The starting design was a 120-residue nanobody that could not be placed with confidence on its target, the [ribosomal protein bS18]-alanine N-acetyltransferase of Gammaproteobacteria. All structures and outcomes described here were computed predictions, plausible but untested by experiment.

Target sequence: MRQTQLWRLLEGERLVGHGVVQIILDEAHLLNITVKPENQGRGLGLTLLEHLMSRAYAASARECFLEVRDSNTGAFKLYERYGFNEIGRRRDYYPAVGGREDAVVMACTLVD

Starting nanobody: QVQLVESGGGLVQPGGSLRLSCAASGFISSINAMSWVRQAPGEGFEWVSSIARGGIIFDGDSAKGRFTTSRDDAKNTLYLQMSNLQPEDTGVYYCATLTLYSSDGFKLSWGQGTQVTVSS

Predicted structure:
């Protein structure tokens, strides 16, 4: 019922990013999407997101969920542009400088 | 294996327009999203726009209001229509995509780029 997928993003033989998706029934949970700093600003985050969601749909997921730091405006905007909507918050979820910060919980319907 | 070839670059005056093309060939059924990325001389890469499956377009800040991304599936070609070009738009423009490489991996594919120069 639960499946964790680890996806690698390669440029040639070089690892430049990865993604982690957990599938539970018809729900995909995007646990991590990472592009190495020297490769950021090349649109790779959005492109990797699209492919991760495509693979989640292929694994029978129909809804996708993620959490992002409240302060991470770039990631929030990327997810919002893709079609994610904020559906809630987890108070003081992440460690932060001087304390903790909220996670913004977002969801998107997966389509083929 | 996917091959990407950009074309349509050139020299234009400020305020001018260009239409860039990216022809895709090879194993193109593995392509979902395609992106335009540019690099100015001596600078890092800047994301310009992406087009996702279903034709949904995502624009970077530099593209908003001036550039239009489109895709012709019959020709397997991605387009970037640029208008009101300014000197800061000068650079090499690449198209890029990911292809499914293995059961757990994606591979980044780039074209060789096309030069855009905006100068009076």
């Amino acid at each position: 019922m639960r499946q964790t997928q680890l996806w690698r993003l390669l440029e040639g033989e070089r690892l430049v990013g990865h993604g982690v998706v957990q599938i539970i029934l018809d729900e995909a949970h995007l646990l991590n999407i990472t592009v190495k700093p020297e490769n950021q600003g090349r649109g790779l985050g959005l492109t990797l997101l699209e492919h991760l969601m495509s693979r989640a749909y292929a694994a029978s997921a129909r809804e996708c969920f993620l959490e992002v730091r409240d302060s991470n405006t770039g990631a929030f905007k990327l997810y919002e542009r893709y079609g994610f909507n904020e559906i809630g918050r987890r108070r003081d979820y992440y460690p932060a400088v001087g304390g903790r910060e909220d996670a913004v919980v977002m969801a998107c319907t997966l389509v083929d | 294996q996917v091959q990407l070839v950009e074309s349509g670059g050139g020299l234009v005056q400020p305020g001018g327009s260009l239409r860039l093309s990216c022809a895709a060939s090879g194993f193109i059924s593995s392509i979902n999203a395609m992106s335009w990325v540019r690099q100015a001389p001596g600078e890092g890469f800047e994301w310009v726009s992406s087009i996702a499956r279903g034709g949904i377009i995502f624009d970077g800040d530099s593209a908003k209001g001036r550039f239009t991304t489109s895709r012709d599936d019959a020709k397997n070609t991605l387009y970037l229509q640029m208008s009101n070009l300014q000197p800061e738009d000068t650079g090499v423009y690449y198209c890029a995509t990911l292809t499914l490489y293995s059961s757990d991996g994606f591979k980044l594919s780039w074209g060789q780029g096309t030069q855009v120069t905006v100068s009076s």

Numbering runs sequentially along each chain, not by an antibody scheme. Every mutation was made in the binder, starting from the current lead, and was carried forward only if the mutant improved on that lead.

## Mutant 1

Where Leu98 to Val and Tyr101 to Leu were made in CDR3, predicted affinity slipped. Neither this mutant nor the starting design had a reliable binding position, so contacts could not explain the difference.

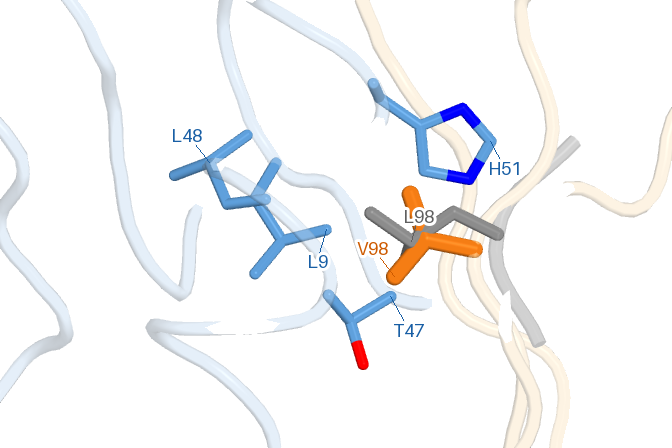
Leu98 to Val, with the old side chain in gray, the new in orange, and target Leu9, Thr47, Leu48 and His51 in blue. The close-ups each come from a single predicted structure, whose polar contacts are dashed; the text follows the consensus of the predictions, so the two can differ.

## Mutant 2

Following Ala52 to Tyr, Ile56 to Arg and Phe106 to Leu, the modelled complex was far more stable, and this mutant became the current lead. A defined interface emerged. In CDR2, Tyr52 lay against target Thr47 and Glu50 and hydrogen-bonded to the threonine, while Arg56 contacted and hydrogen-bonded to target Tyr82. In CDR3, Leu106 nestled among target Trp7, Leu9 and His51, pairing its backbone with the target strand at Arg8 and Leu10. The gain could not be divided among the mutations.

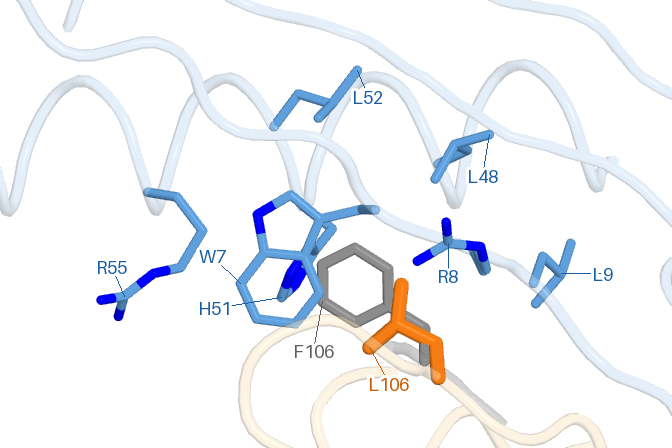
Phe106 to Leu among target Trp7, Arg8, Leu9 and His51.

## Mutant 3

The Asp59 to Glu mutant was judged about equivalent in predicted binding and was not kept. This CDR2 residue had hydrogen-bonded through its backbone to target Arg81, which glutamate only grazed, so that bond appeared dispensable.

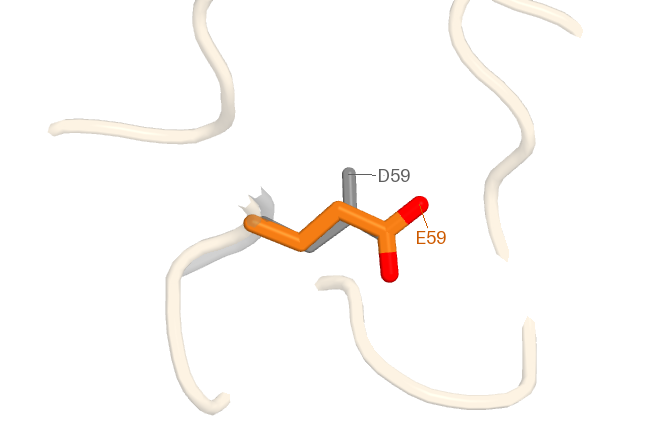
Asp59 to Glu, with no target residue near enough to be drawn.

## Mutant 4

With Gly105 to Ser and Lys107 to Glu in CDR3, the binder was expected to bind better, and both were carried forward. Marginal contacts became definite ones: Ser105 rested on target Arg8 and Leu10, and Glu107 hydrogen-bonded to the backbone of target Gly12. Together these seemingly outweighed the lost contact between binder Leu106 and target Leu9.

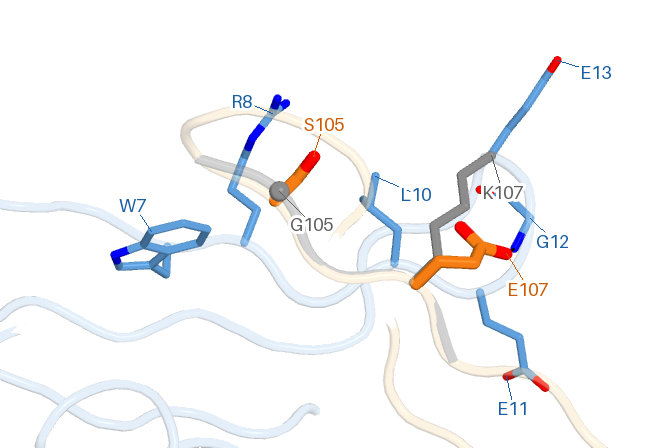
Gly105 to Ser and Lys107 to Glu beside target Arg8, Leu10 and Gly12.

## Mutant 5

Where Phe58 to Ile and Ser105 to Gly were made, predicted affinity fell. In CDR2, isoleucine retained target Leu46 and Arg81 but missed target Tyr82, which the aromatic ring had reached. Glycine gave up serine's packing on the target strand, and binder Tyr52 lost its hydrogen bond to target Thr47. Either mutation could have been responsible.

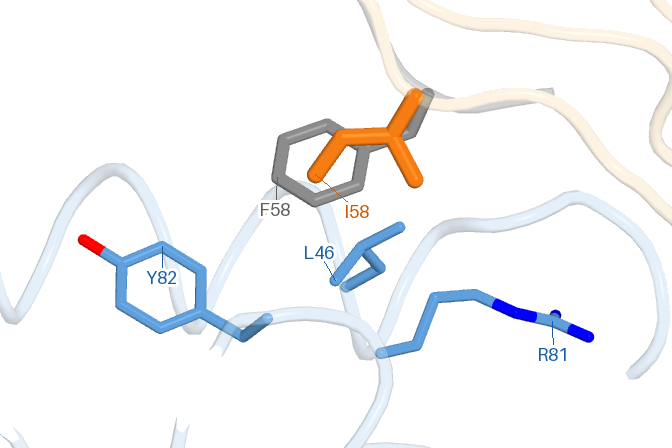
Phe58 to Ile beside target Leu46, Arg81 and Tyr82.

## Mutant 6

Following Arg56 to Gln and Leu108 to Phe, the modelled complex was far less stable. The shorter glutamine lost arginine's hydrogen bond to the backbone of target Tyr82 and merely brushed target Glu50. In CDR3, Phe108 preserved the contacts with target Leu10 and Leu44 and added target Leu9. This pointed toward position 56, although the ring's bulk could also have been costly.

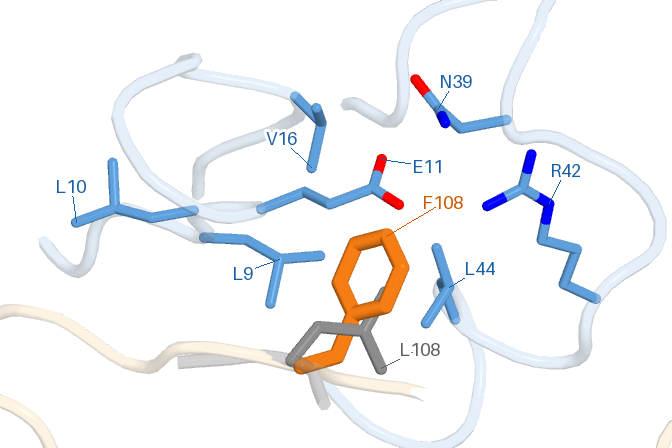
Leu108 to Phe near target Leu9, Leu10 and Leu44.

## Mutant 7

The Tyr52 to Leu mutant was judged worse than the current lead in predicted binding. Leucine lay against target Leu46, Glu50 and Tyr82 but had no hydroxyl to bond with target Thr47. Binder framework residues Trp47 and Asp61 also lost their hold on target Arg81. Nonpolar packing alone apparently could not replace tyrosine.

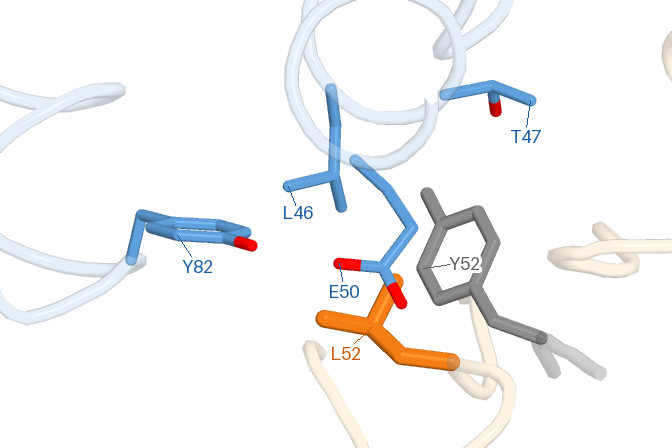
Tyr52 to Leu beside target Leu46, Thr47, Glu50 and Tyr82.

## Mutant 8

With Ser35 to Gln, Tyr52 to Lys and Phe58 to Asp in place, the binder was expected to bind far worse. In CDR1, Gln35 reached further than serine, hydrogen-bonding to target Thr47 and the backbone of target Arg42. However, Lys52 retained only target Glu50, and Asp58 exchanged aromatic packing for a probably repulsive negative charge near that same glutamate.

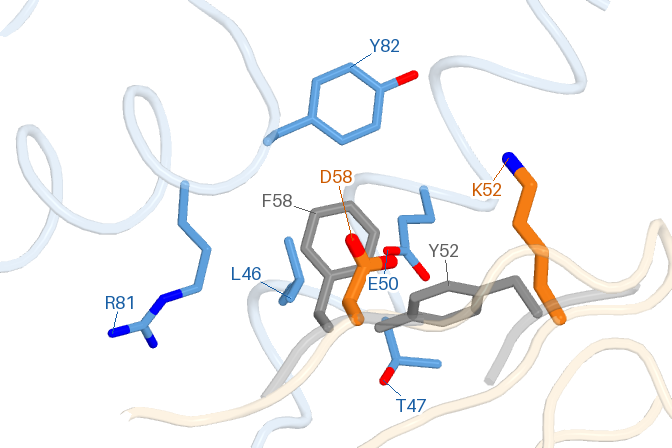
Phe58 to Asp and Tyr52 to Lys near target Leu46, Thr47, Glu50 and Tyr82.

## Mutant 9

Where Ala33 to Tyr and Tyr52 to Lys were made, predicted affinity dropped steeply. In CDR1, Tyr33 covered target Leu46, Thr47 and Glu50, where alanine had scarcely made contact, and Lys52 formed a salt bridge with that glutamate. These gains apparently did not offset the loss of Tyr52's interactions and of binder Ser105's contact with target Arg8.

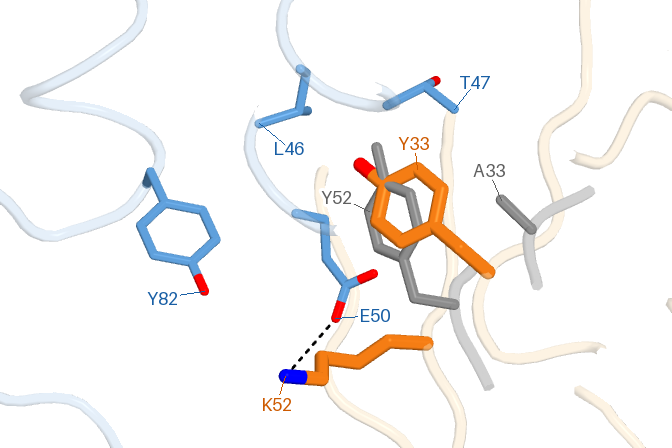
Tyr52 to Lys and Ala33 to Tyr beside target Leu46, Thr47 and Glu50.

## Mutant 10

Following Tyr52 to Lys and Leu108 to Ile, the modelled complex was much less stable. Ile108 kept leucine's contacts and added target Leu9, while Lys52 again paired with target Glu50 and let go of target Thr47. Lysine was the likelier cause, though it was not tested alone; surface salt bridges often yield little because both charges are already well hydrated.

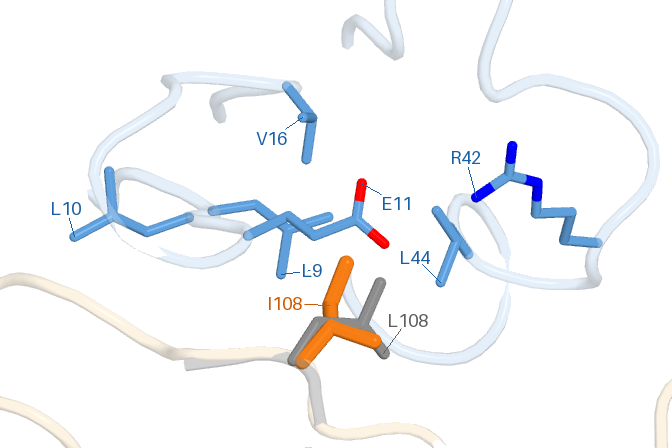
Leu108 to Ile near target Leu9, Leu10 and Leu44.

## Mutant 11

The Leu98 to Val mutant was judged far better in predicted binding and became the current lead. Leucine had rested on target Thr47, whereas valine also met target Leu9. Binder Leu106 regained target Leu9 and binder Tyr52 added target Leu46, although binder Trp110 lost a hydrogen bond to target Glu11. The compact side chain probably let the surfaces fit more closely. The setback in mutant 1 may thus have reflected Tyr101 to Leu or the different background.

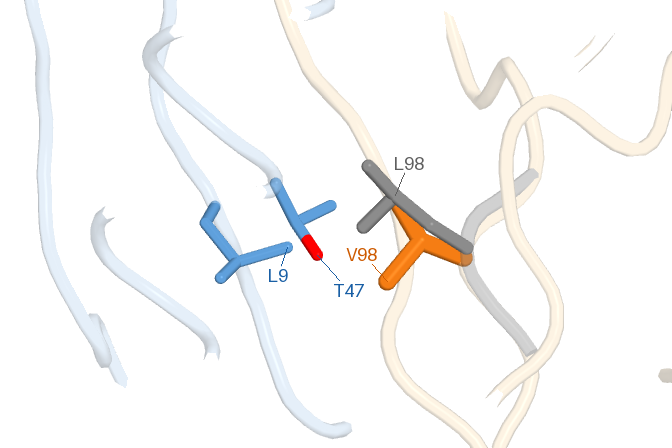
Leu98 to Val beside target Leu9 and Thr47.

## Mutant 12

With Asp104 to Thr, Glu107 to Ser and Leu108 to Arg in CDR3, the binder was expected to bind worse. Backbone pairing survived, but Thr104 lost the salt bridge to target Arg8, Ser107 the hydrogen bond to target Gly12, and Arg108 the packing against target Glu11. Side chains therefore seemed to reinforce the pairing.

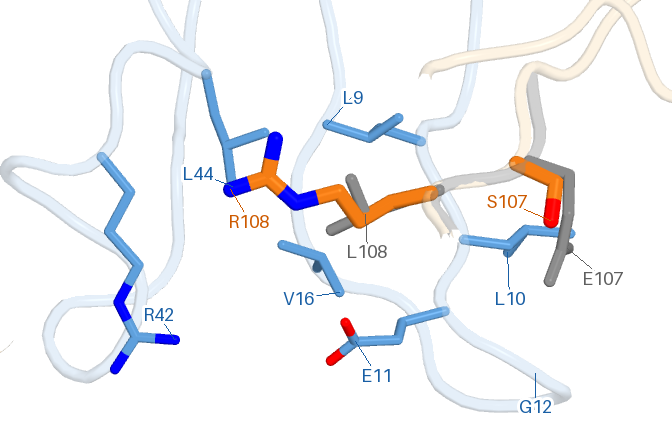
Leu108 to Arg and Glu107 to Ser near target Leu10, Glu11, Gly12 and Leu44.

## Mutant 13

Where Tyr52 to Asn and Ser103 to Gly were made, predicted affinity fell sharply. Position 103 only skimmed target Trp7 in either form. The small Asn52 retained target Glu50 but lost target Leu46 and Thr47, making it the more probable cause, and binder Phe58 also parted from target Arg81.

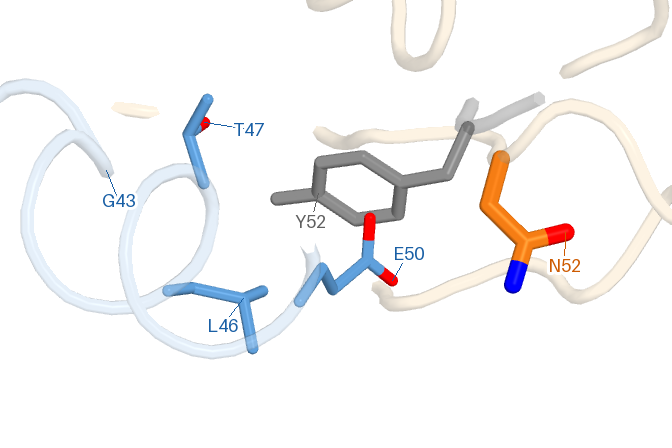
Tyr52 to Asn beside target Gly43, Leu46, Thr47 and Glu50.

## Mutant 14

Following Tyr52 to Gln alone, the modelled complex was far less stable. Glutamine likewise kept only target Glu50, forfeiting the packing against target Leu46 and Thr47 and the hydrogen bonds to the latter. A flexible amide seemed a poor substitute for a hydroxyl held on a broad, rigid ring.

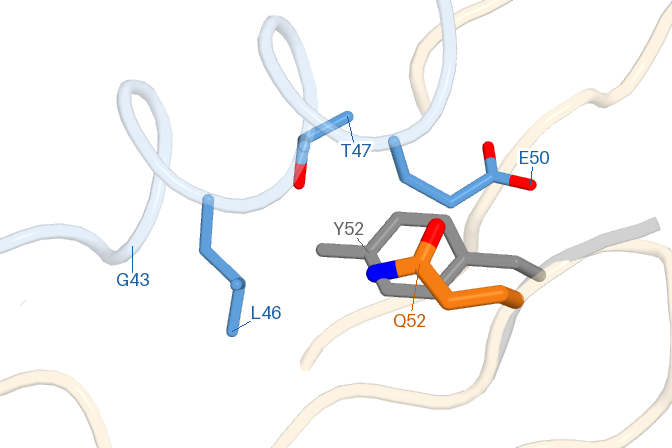
Tyr52 to Gln beside target Gly43, Leu46, Thr47 and Glu50.

## Mutant 15

The mutant combining Ser30 to Gly and Leu106 to Phe was judged far worse in predicted binding. Position 30, in CDR1, made no lasting target contact in either form. Phe106 kept its backbone pairing and its contacts with target Trp7 and His51 but lost target Leu9. The flat ring probably fitted less well, though glycine might also have loosened CDR1.

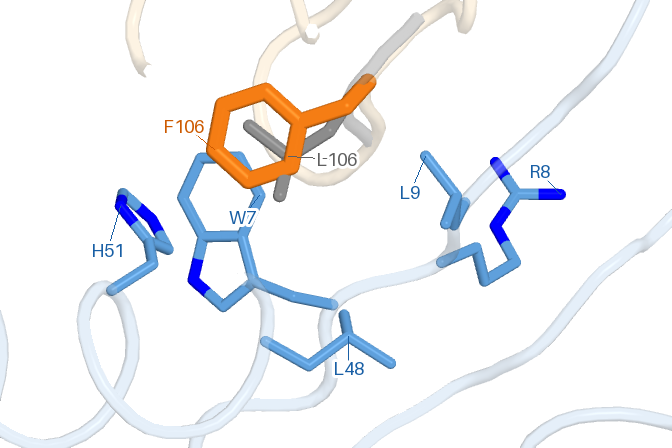
Leu106 to Phe among target Trp7, Leu9 and His51.

## Mutant 16

With Tyr52 to Phe, Arg56 to Ile and Val98 to Ser in place, the binder was expected to bind far worse. It shifted on the target, and the old contacts at these positions disappeared: Phe52 moved to target Val20 and Asn32, Ser98 hydrogen-bonded to target Asn32 and Thr34, and Ile56 found no steady partner. The effect of removing tyrosine's hydroxyl could not be separated from the rest.

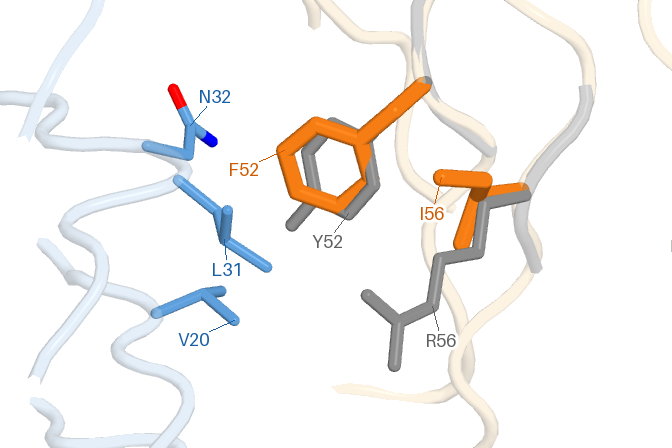
Tyr52 to Phe and Arg56 to Ile near target Val20, Leu31 and Asn32, with the old binder superimposed on the new pose.

## Mutant 17

Where Tyr52 to Gln and Asp59 to His were made, predicted affinity declined greatly. Gln52 again held only target Glu50, and His59 lost the backbone hydrogen bond to target Arg81. Since the glutamine alone had caused a large drop, histidine's share was unclear.

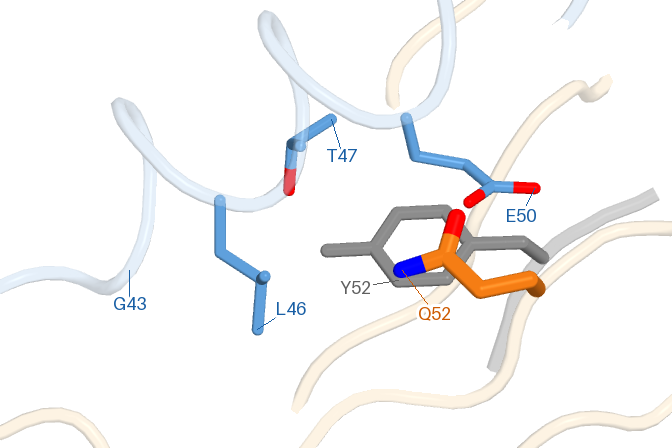
Tyr52 to Gln near target Leu46, Thr47 and Glu50.

## Mutant 18

Following Val98 to Pro, the modelled complex was much less stable. Proline kept target Thr47 but lost target Leu9, and binder Tyr52 lost a hydrogen bond to that threonine. New contacts from binder Arg53 to target Glu50 and Ser54 did not compensate. Proline's constrained backbone may have distorted the base of CDR3.

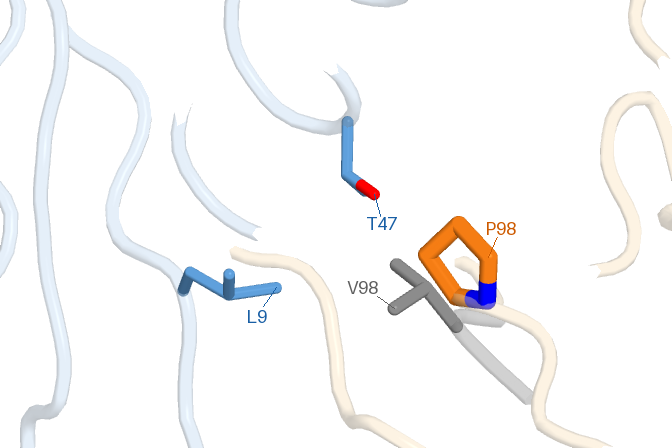
Val98 to Pro beside target Leu9 and Thr47.

## Mutant 19

The Leu106 to Asn mutant was judged far worse in predicted binding, and it could no longer be placed reliably. Asparagine resembles leucine in size but is polar, suggesting that the patch formed by target Trp7, Leu9 and His51 required a hydrophobic partner.

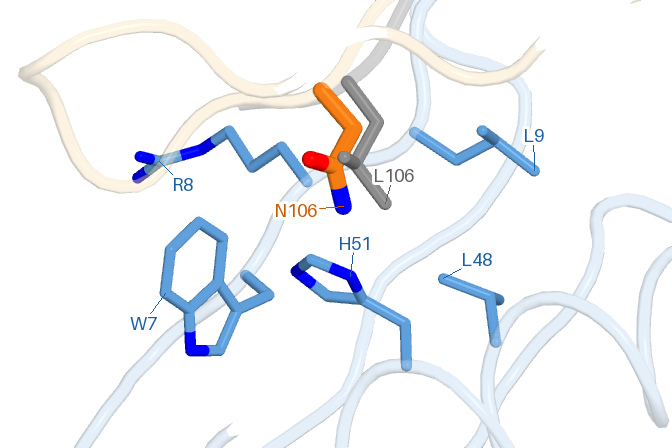
Leu106 to Asn with target Trp7, Leu9 and His51.

## What the target favored

The best design was mutant 11, with a confidently modelled interface and far better predicted binding than the starting design. It carried Ala52 to Tyr, Ile56 to Arg, Leu98 to Val, Gly105 to Ser, Phe106 to Leu and Lys107 to Glu.

Final sequence: QVQLVESGGGLVQPGGSLRLSCAASGFISSINAMSWVRQAPGEGFEWVSSIYRGGRIFDGDSAKGRFTTSRDDAKNTLYLQMSNLQPEDTGVYYCATVTLYSSDSLELSWGQGTQVTVSS

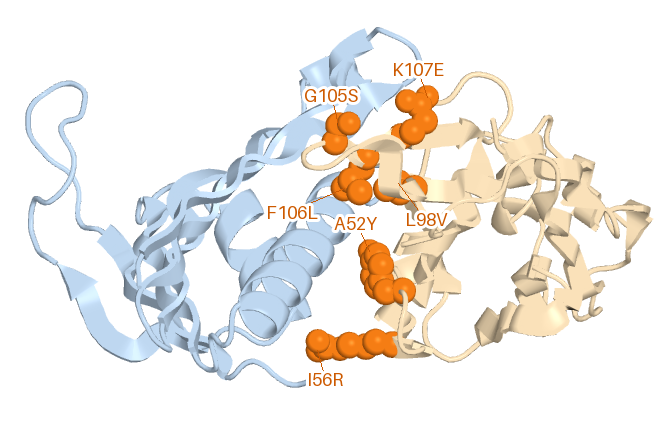
The final complex, with the target in pale blue, the binder in pale orange and the mutated side chains as orange spheres.

The predictions favored a binder that gripped a target strand and the neighboring helices together. Along the strand, binder positions 104, 106 and 108 paired backbone to backbone with target Arg8 and Leu10. Aliphatic side chains of the right size, leucine at 106 and valine at 98, converged on target Leu9. Binder Asp104, Ser105, Glu107 and Leu108 appeared to add support, although they were varied only in combination.

On the helices, the clearest preference was for tyrosine at binder position 52, combining broad packing with hydrogen bonds to target Thr47. Less direct evidence favored a long hydrogen-bond donor at 56 and an aromatic ring at 58, both reaching target Tyr82. The unmutated framework also took part, with Trp47 lying along the target loop from Gly41 to Gly43 and Asp61 forming salt bridges with target Lys77 and Arg81.

The predictions argued against replacing binder Tyr52, placing a polar or aromatic residue at 106, putting proline at 98, or bringing a negative charge at 58 toward target Glu50. Extra salt bridges or hydrogen bonds elsewhere did not make up for disturbing these central contacts.